Q: What does a binder face on this HTH MarR-type domain-containing protein from Bacteroidota?

A: A largely helical surface where arginines lie among greasy side chains, so a partner must cover nonpolar patches while satisfying nearby charges. All structures and binding effects here are computed predictions, not measurements.

Q: The target sequence is MRLKYVEEVRAFSRFYTVFSGILNKHFLKSKYTLVETRVMHSAYIKDGVMPSEIVTILNIDKSYLSRILTSLEKRKVIEKIESKKDGRSVNIRITNFGRHEFEKLTKASNKEVEGLLVNLTDAECERLVKKMHEIKELLEASRSAQPVRSLKQR

The starting 67-residue minibinder is SDEELMLGEAKYNVQELLPFVNDPEFLIEEVQKALDKASGEEADHYRKMLDVLREVKAKLEAEEEQQ

Folding the sequences together gives this model.
């Protein structure tokens, strides 16, 4: 059995969850929840994004997304615009206020990552990034051999 | 409603965290630590996350017992 490898990978995952601040990001360091941030991102990179596109990207329930969009609209972060082509669908546009809010989230995220690195020298940062790339390559090779094919039914 | 949004948020956060850790008991401990330091809306959110995590843990334990 390969239990010792499983234990080591799980121990690293627990360590990294705390180290990276992922729990803090998801929970309460922002006026916006994780899912709200991802919806804002979708509208930020594509003006007039369709709700159906967001459902696909985030893999969330349509009814839940509709509630998120209504909440963000009340907070003036996005606006819903009618699609003339479909007649029944709406497109999502991020407002100027929403764009500034999202850019603040991005800056805060970058500052958080800088904080993780504050006690490392440039040489240590370079070593860290190199090792992270090696880990990514190894795990991507593993996924190509199995899990992605299983989840994406042909 | 606000209550449905808060629950949906907690469920989404748990669903996104589980693939990283895959350890509901560890996550319960970490969220409890955060709750102990929190107040107001922040604390309410952590309580909902704990409810979701405990439900996930109970489902996994029930599935193991049926085997």
């Amino acid at each position: 059995m390969r239990l010792k490898y499983v234990e080591e990978v799980r121990a690293f995952s627990r360590f990294y969850t705390v180290f990276s601040g992922i729990l803090n990001k998801h929970f309460l360091k922002s006026k916006y929840t994780l899912v709200e941030t991802r919806v804002m991102h979708s509208a930020y990179i594509k003006d007039g994004v369709m709700p159906s596109e967001i459902v696909t990207i985030l893999n969330i329930d349509k009814s839940y997304l509709s509630r998120i969009l209504t909440s963000l609209e009340k907070r003036k972060v996005i606006e819903k615009i009618e699609s003339k082509k479909d007649g029944r669908s709406v497109n999502i546009r991020i407002t100027n206020f929403g764009r500034h809010e999202f850019e603040k989230l991005t800056k805060a995220s970058n500052k958080e990552v800088e904080g993780l690195l504050v006690n490392l020298t440039d040489a240590e940062c370079e070593r860290l990034v190199k090792k992270m790339h090696e880990i990514k390559e190894l795990l991507e090779a593993s996924r190509s051999a199995q899990p992605v094919r299983s989840l994406k039914q042909r | 409603s606000d209550e449905e949004l808060m629950l949906g948020e907690a469920k989404y956060n748990v669903q996104e965290l589980l693939p990283f850790v895959n350890d509901p008991e560890f996550l319960i401990e970490e969220v409890q630590k955060a709750l102990d330091k929190a107040s107001g809306e922040e604390a309410d959110h952590y309580r909902k996350m704990l409810d979701v995590l405990r439900e996930v843990k109970a489902k996994l334990e029930a599935e193991e017992e049926q085997q």

How does L5I+E9N fare? In binder helix 1, Leu5 rests against target Arg67, while Glu9 meets target Thr33 and makes a backbone hydrogen bond with Tyr64.

A: It scores below the start. The mutant cannot be placed reliably, so contacts offer no explanation.

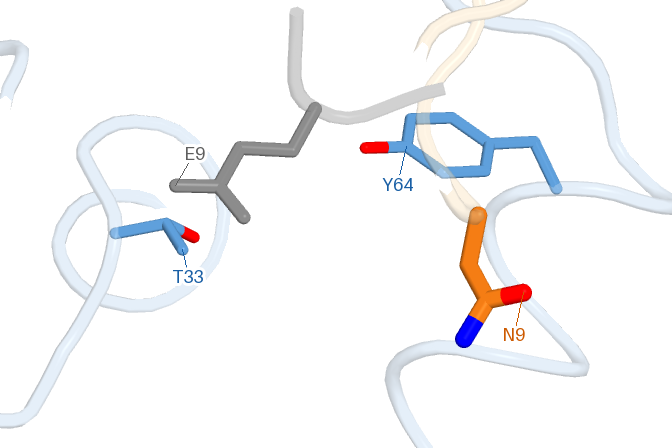
E9N overlaid on the earlier pose by target Thr33 and Tyr64, with the old side chain gray, the new orange and target residues blue. Throughout, dashed lines are the polar contacts of just the one model drawn; the text goes by what most predictions agree on, which may be fewer bonds.

Q: And L5I+E65A, pairing that swap with one at helix 3's Glu65, which has no lasting target contact?

A: A predicted loss against the start, again with too uncertain a placement to interpret.

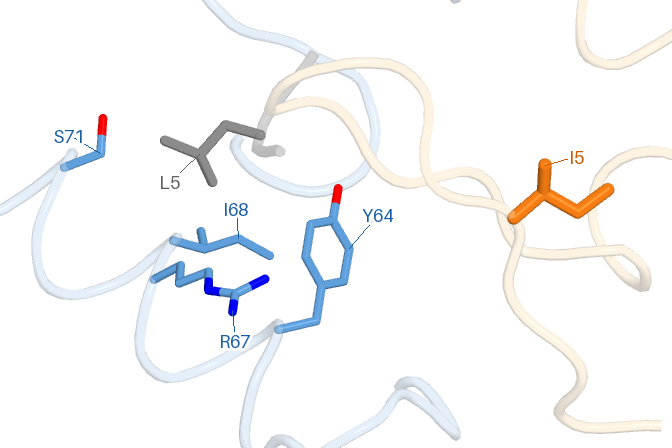
L5I overlaid on the earlier pose near target Tyr64, Arg67 and Ile68.

Q: What about L5I+N13V? Asn13, in helix 1, lies against target His26 and hydrogen-bonds to its backbone.

A: It scores far above the start and becomes the running best. The binder repositions: Ile5 meets target Ile68 and makes a backbone hydrogen bond with Tyr64, while Val13 grazes target Phe27 and Leu34. Valine may suit those greasy neighbors better than asparagine, though neither swap is tested alone.

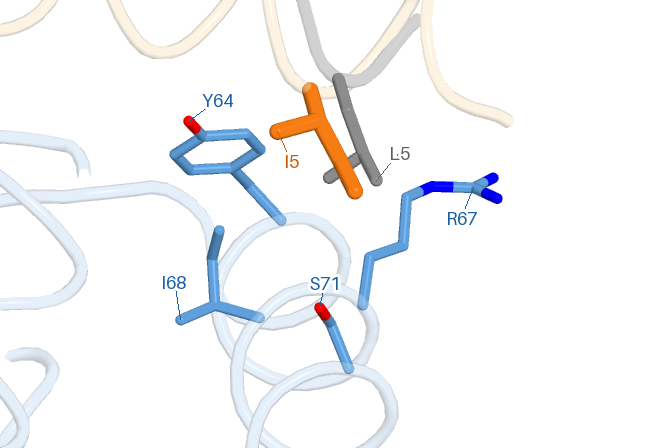
L5I beside target Tyr64, Arg67 and Ile68.

Q: Next is E9N+A34R+E65A. Glu9 now hydrogen-bonds to target Thr33 and the backbone of Leu34 and Val35; helix 2's Ala34, like Glu65, has no regular partner.

A: A predicted gain, so all three carry forward. Asn9 keeps those backbone bonds, Arg34 lies on target Leu23 and hydrogen-bonds to Asn24, and Ala65 stays uninvolved. Arginine's reach may contribute. E9N and E65A both appeared in losing mutants, so context seems to matter.

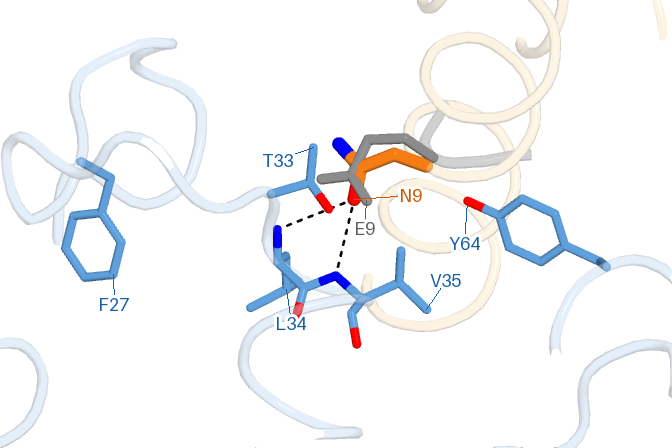
E9N beside target Thr33, Leu34 and Val35.

Q: What does E16K+V21G do? Helix 1's Glu16 forms a salt bridge with target Arg38, and Val21, in the following loop, touches target Ser13, Arg14 and Thr17.

A: It scores far below the running best. The binder shifts, Lys16 finds no partner, and Gly21 makes a backbone hydrogen bond with target Arg14. Reversing the charge facing Arg38 is a plausible cause.

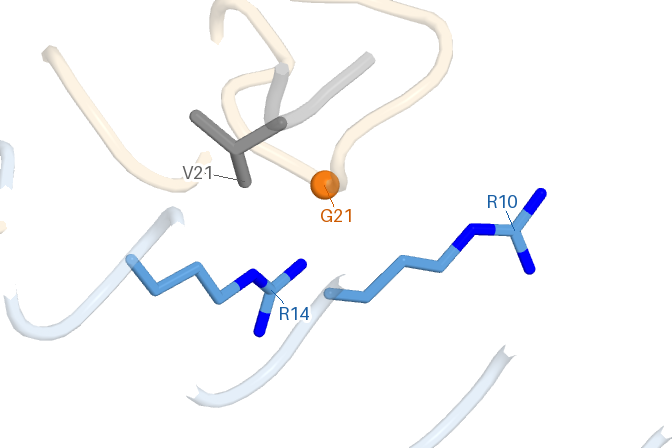
V21G near target Arg10 and Arg14, with the old binder overlaid on the new pose.

Q: How about V21G+K48F+V56T? Helix 3's Lys48 and Val56 do not engage the target.

A: It is expected to hurt. Gly21 makes a backbone hydrogen bond with target Arg10, but binder Phe20 loses its packing against target Ser13 and Tyr16. Phe48 and Thr56 remain unengaged, so any effect of theirs is probably indirect.

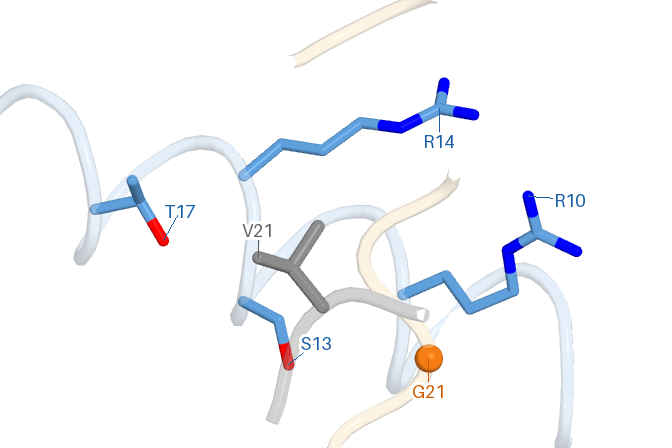
V21G near target Arg10, Ser13, Arg14 and Thr17.

Q: Consider L17Q+H45M. Leu17 in helix 1 touches target Ile22, and His45 in helix 3 touches target Lys25.

A: A large predicted loss. Gln17 hydrogen-bonds to target Thr17 and Met45 spreads across target Lys25, Leu28 and Lys29, but the binder moves and its Glu4 loses target Arg67. The new contacts apparently cannot make up for that displacement.

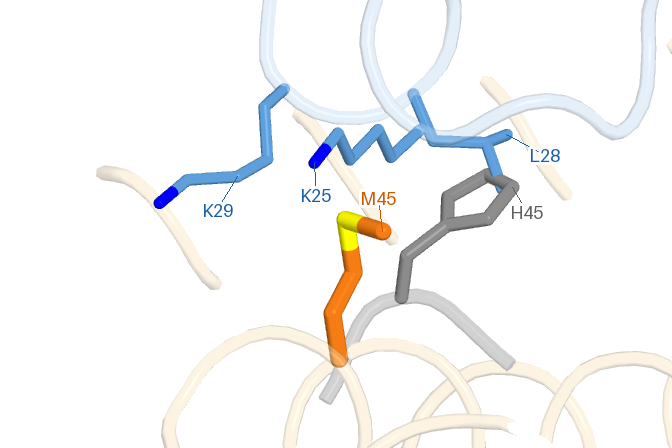
H45M near target Lys25, Leu28 and Lys29, with the old binder overlaid on the new pose.

Q: And V21T+Y46H? Besides the loop valine, this alters helix 3's Tyr46, which leans on target Lys25 and hydrogen-bonds to its backbone.

A: The mutant scores below the running best. Thr21 keeps target Ser13 and Arg14 but not Thr17, and His46 only brushes target Leu28. Histidine may be too short to replace the tyrosine.

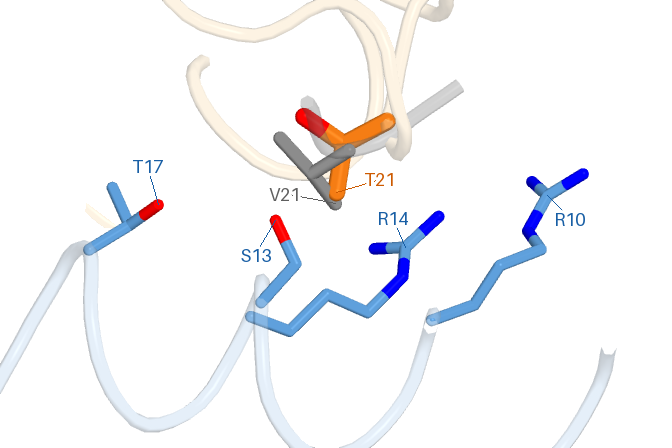
V21T near target Ser13, Arg14 and Thr17.

Q: What of E16P+V21S+E41I? It changes the Arg38 partner, the loop valine and helix 3's unengaged Glu41.

A: A predicted loss. Pro16 forfeits the salt bridge, Ser21 makes a backbone hydrogen bond with target Arg14, and Ile41 skims target Leu28 and Ser30. Binder Gln15 loses its bonds to the backbone of target Leu58 and Asn59, perhaps because proline distorts helix 1.

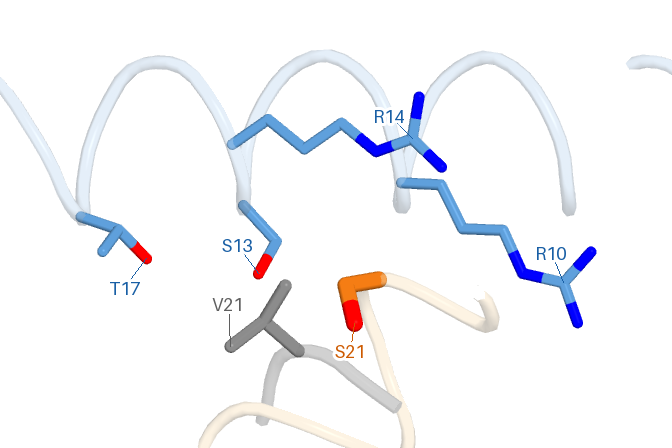
V21S near target Arg10, Ser13, Arg14 and Thr17.

Q: How does P19A+V21G compare? Pro19, late in helix 1, only grazes target Arg154, and Val21 still touches target Ser13, Arg14 and Thr17.

A: It scores above the running best and replaces it. Ala19 has no partner, Gly21 makes a backbone hydrogen bond with target Arg10, and binder Glu16 adds a salt bridge to target Arg149. Alanine may relax the helix while glycine frees the turn. The Arg10 bond also formed in a losing mutant, so it cannot be the whole explanation.

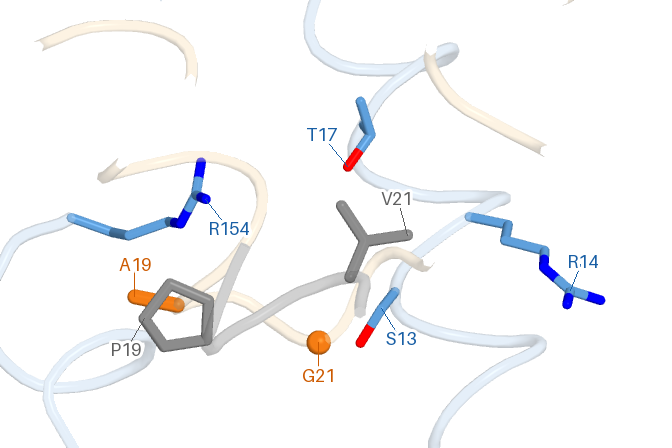
P19A and V21G near target Ser13, Arg14, Thr17 and Arg154.

Q: Take F26Y+L27V+E30L, in helix 2. Phe26 lies against target Arg14, Leu27 brushes target Thr17, and Glu30 touches target Val18 and Leu23.

A: This is expected to hurt badly. Tyr26 retains target Arg14, but Val27 loses touch, Leu30 keeps only target Leu23, and the bridge to target Arg149 disappears. Branched side chains may fit this face poorly.

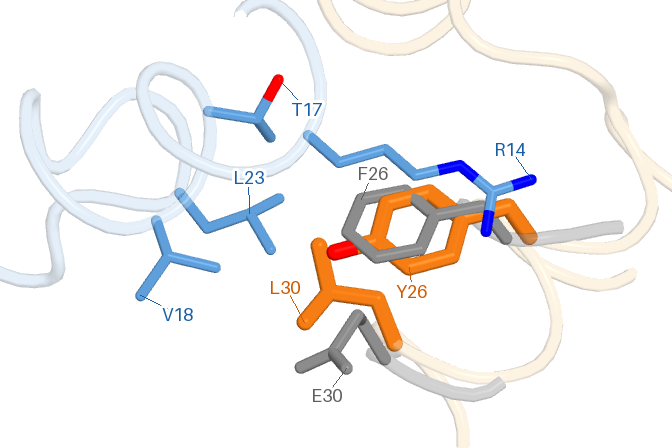
F26Y and E30L near target Arg14, Val18 and Leu23.

Q: What about I5L+Q15M+L17V? Ile5 touches target Arg67 and Ile68, Gln15 bonds to the backbone of target Leu58 and Asn59, and Leu17 skims target Thr17, Ile22 and Leu23.

A: It scores far below the running best. Leu5 keeps the packing and Val17 sits closer to its neighbors, but Met15 disengages and binder Asn9 loses its bonds to target Leu34 and Val35. Methionine cannot mimic glutamine's hydrogen bonding, which probably contributes.

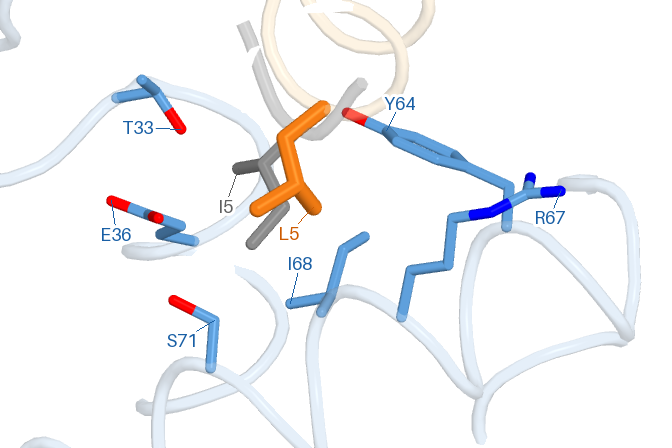
I5L beside target Tyr64, Arg67 and Ile68.

Q: And F20L+F26E+E41A? Phe20, ending helix 1, covers target Ser13 and Tyr16; Phe26 rests on target Arg14; Glu41 grazes target Leu28.

A: A large predicted loss. The binder resettles, with Glu26 bridging to target Arg10 and Ala41 touching target Lys25, while Leu20 keeps only a backbone bond with target Ser13. A new salt bridge seems a poor trade for both aromatic rings.

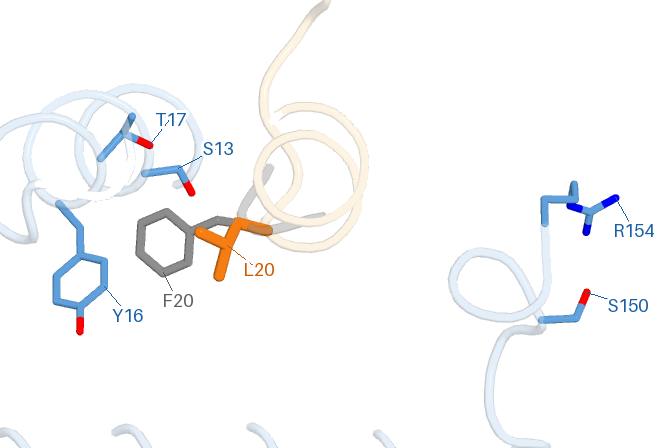
F20L near target Ser13 and Tyr16.

Q: What happens with G8Y+D23R? Helix 1's Gly8 just reaches target Tyr64, and the loop's Asp23 forms a salt bridge with target Arg14.

A: It is expected to hurt greatly. Tyr8 meets target Val35, Ile60, Asp61 and Tyr64, yet binder Glu4 and Ile5 lose their packing on target Arg67. Arg23 sits near target Arg10. Crowding and charge repulsion could both be responsible.

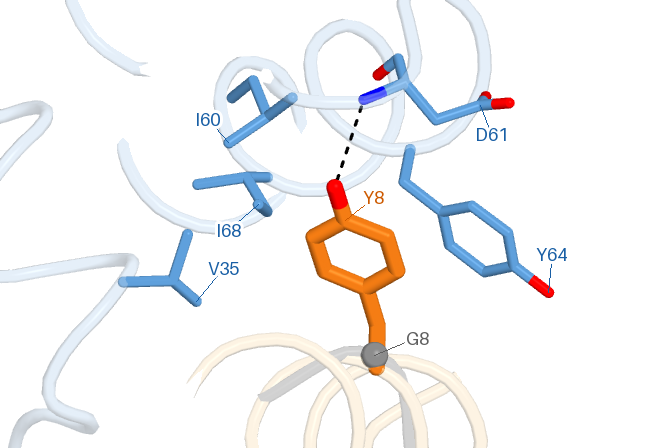
G8Y among target Val35, Ile60, Asp61 and Tyr64.

Q: How does I5L+E16D+L27E do? Ile5 touches target Arg67 and Ile68, Glu16 bridges target Arg38 and Arg149, and Leu27 brushes target Thr17.

A: It scores far below the running best, with no dependable placement. Aspartate may be too short for those arginines, but that is conjecture.

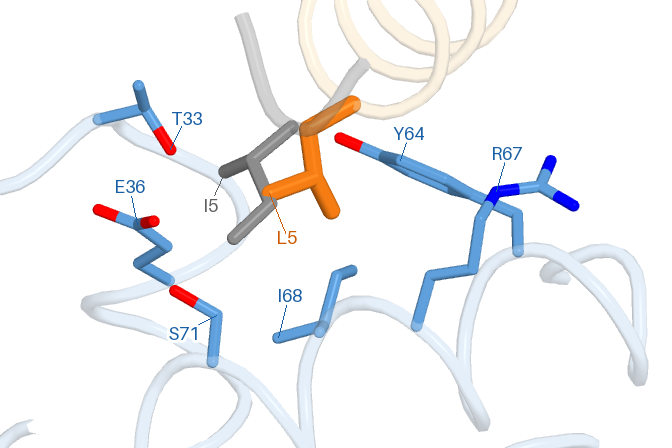
I5L near target Tyr64, Arg67 and Ile68.

Q: And F20K+D23K+F26E, replacing the ring on target Tyr16 and the acid and ring on target Arg14?

A: The predicted loss is large, and the binding arrangement is unresolved. Losing the rings and adding lysines near target arginines might both interfere.

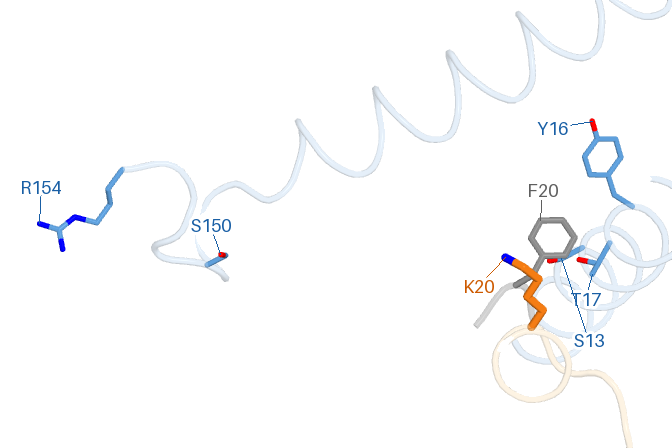
F20K near target Ser13 and Tyr16.

Q: What about I5S+N9H? Ile5 sits by target Arg67 and Ile68, and Asn9 bonds to the backbone of target Leu34 and Val35.

A: It is expected to hurt. Ser5 merely grazes target Tyr64, and His9 touches target Thr33 and Leu34 without those backbone bonds. Serine probably lacks the bulk, and histidine the geometry.

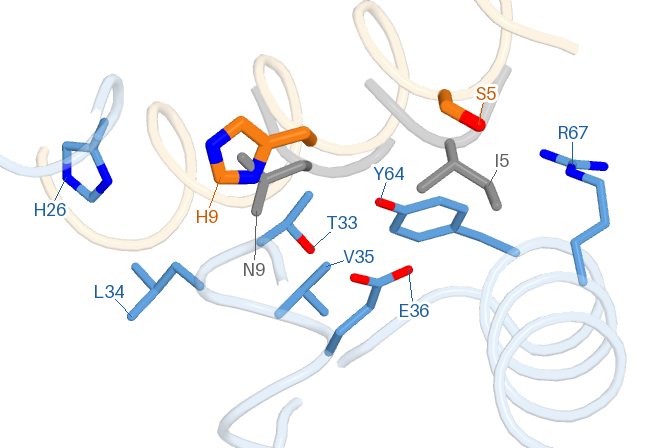
I5S and N9H near target Thr33, Leu34, Tyr64 and Arg67.

Q: Consider N9D+L17V+E30D. Besides that asparagine, it alters Leu17, lightly touching target Thr17, Ile22 and Leu23, and Glu30, lying on target Val18 and Leu23.

A: The mutant scores far below the running best. Asp9 loses the bonds to target Leu34 and Val35, Val17 disengages, and Asp30 keeps only target Val18. Glutamate made those bonds earlier, so charge alone seems an unlikely reason; shorter reach at 17 and 30 may matter.

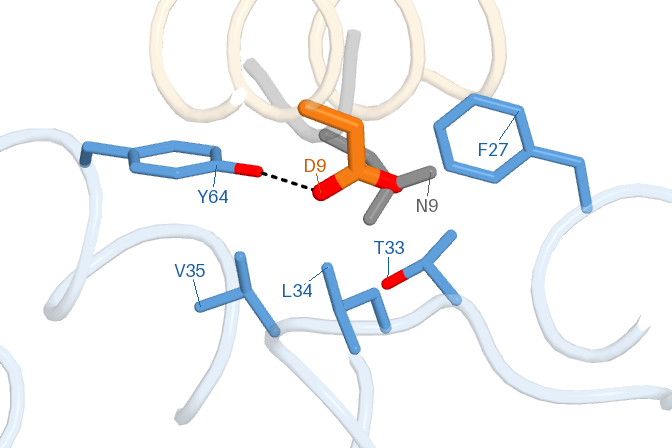
N9D beside target Thr33, Leu34 and Val35.

Q: How does I5E+D23E+E42S fare? Ile5 touches target Arg67 and Ile68, Asp23 pairs with target Arg14, and helix 3's Glu42 skims target His26 and Leu28.

A: A predicted loss. Glu5 only brushes target Tyr64, Glu23 switches to target Arg10, and Ser42 meets target Phe27. Binder Glu4 also loses target Arg67, suggesting that nonpolar bulk at 5 helps seat this end.

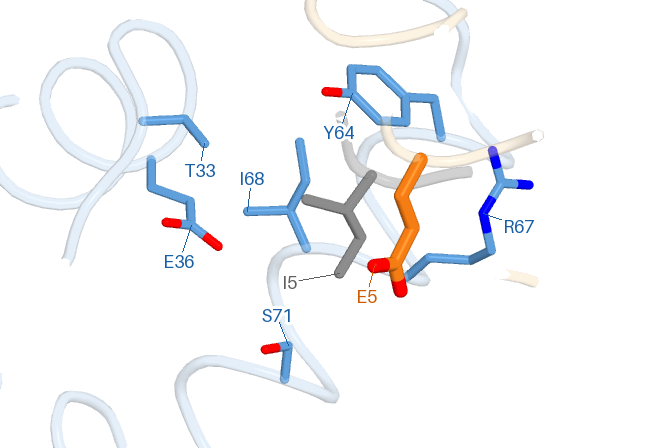
I5E near target Tyr64, Arg67 and Ile68.

Q: Which design is best overall?

A: The one carrying L5I+E9N+N13V+P19A+V21G+A34R+E65A, which scores far above the start and has a confidently predicted interface.

Its sequence is SDEEIMLGNAKYVVQELLAFGNDPEFLIEEVQKRLDKASGEEADHYRKMLDVLREVKAKLEAEEAQQ

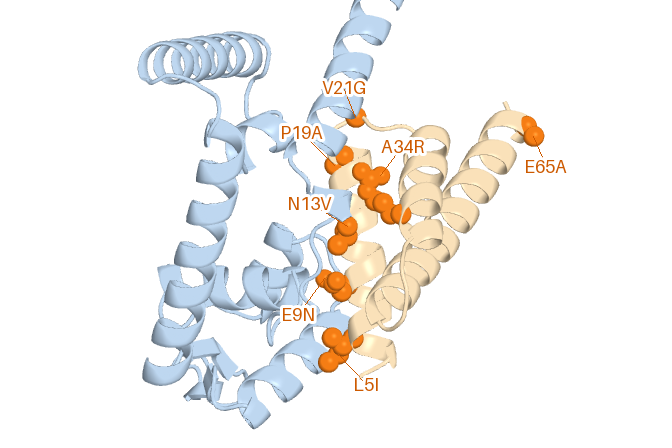
The final complex, with the target pale blue, the binder pale orange and side chains changed from the start as orange spheres.

Q: What does this target want from a binder?

A: The predictions favor an interface led by helix 1, although grouped swaps leave individual preferences tentative. Its nonpolar contacts come from isoleucine at 5 against target Arg67 and Ile68, valine at 13 against target Leu34, and tyrosine at 12 against target Leu34, Val35 and Ile60. Amides at 9 and 15 bond to the target backbone. Acids at 4, 16 and 23 meet target Arg67, Arg38 with Arg149, and Arg14, respectively.

Further along, the predictions favor rings at 20 and 26 against target Tyr16 and Arg14, alanine at 19 together with glycine at 21, and long side chains at 30 and 34 across target Leu23. They argue against positive charges at 16 or 23, polar residues at 5, bulk at 8, and new contacts that come at the cost of helix 1's existing hold.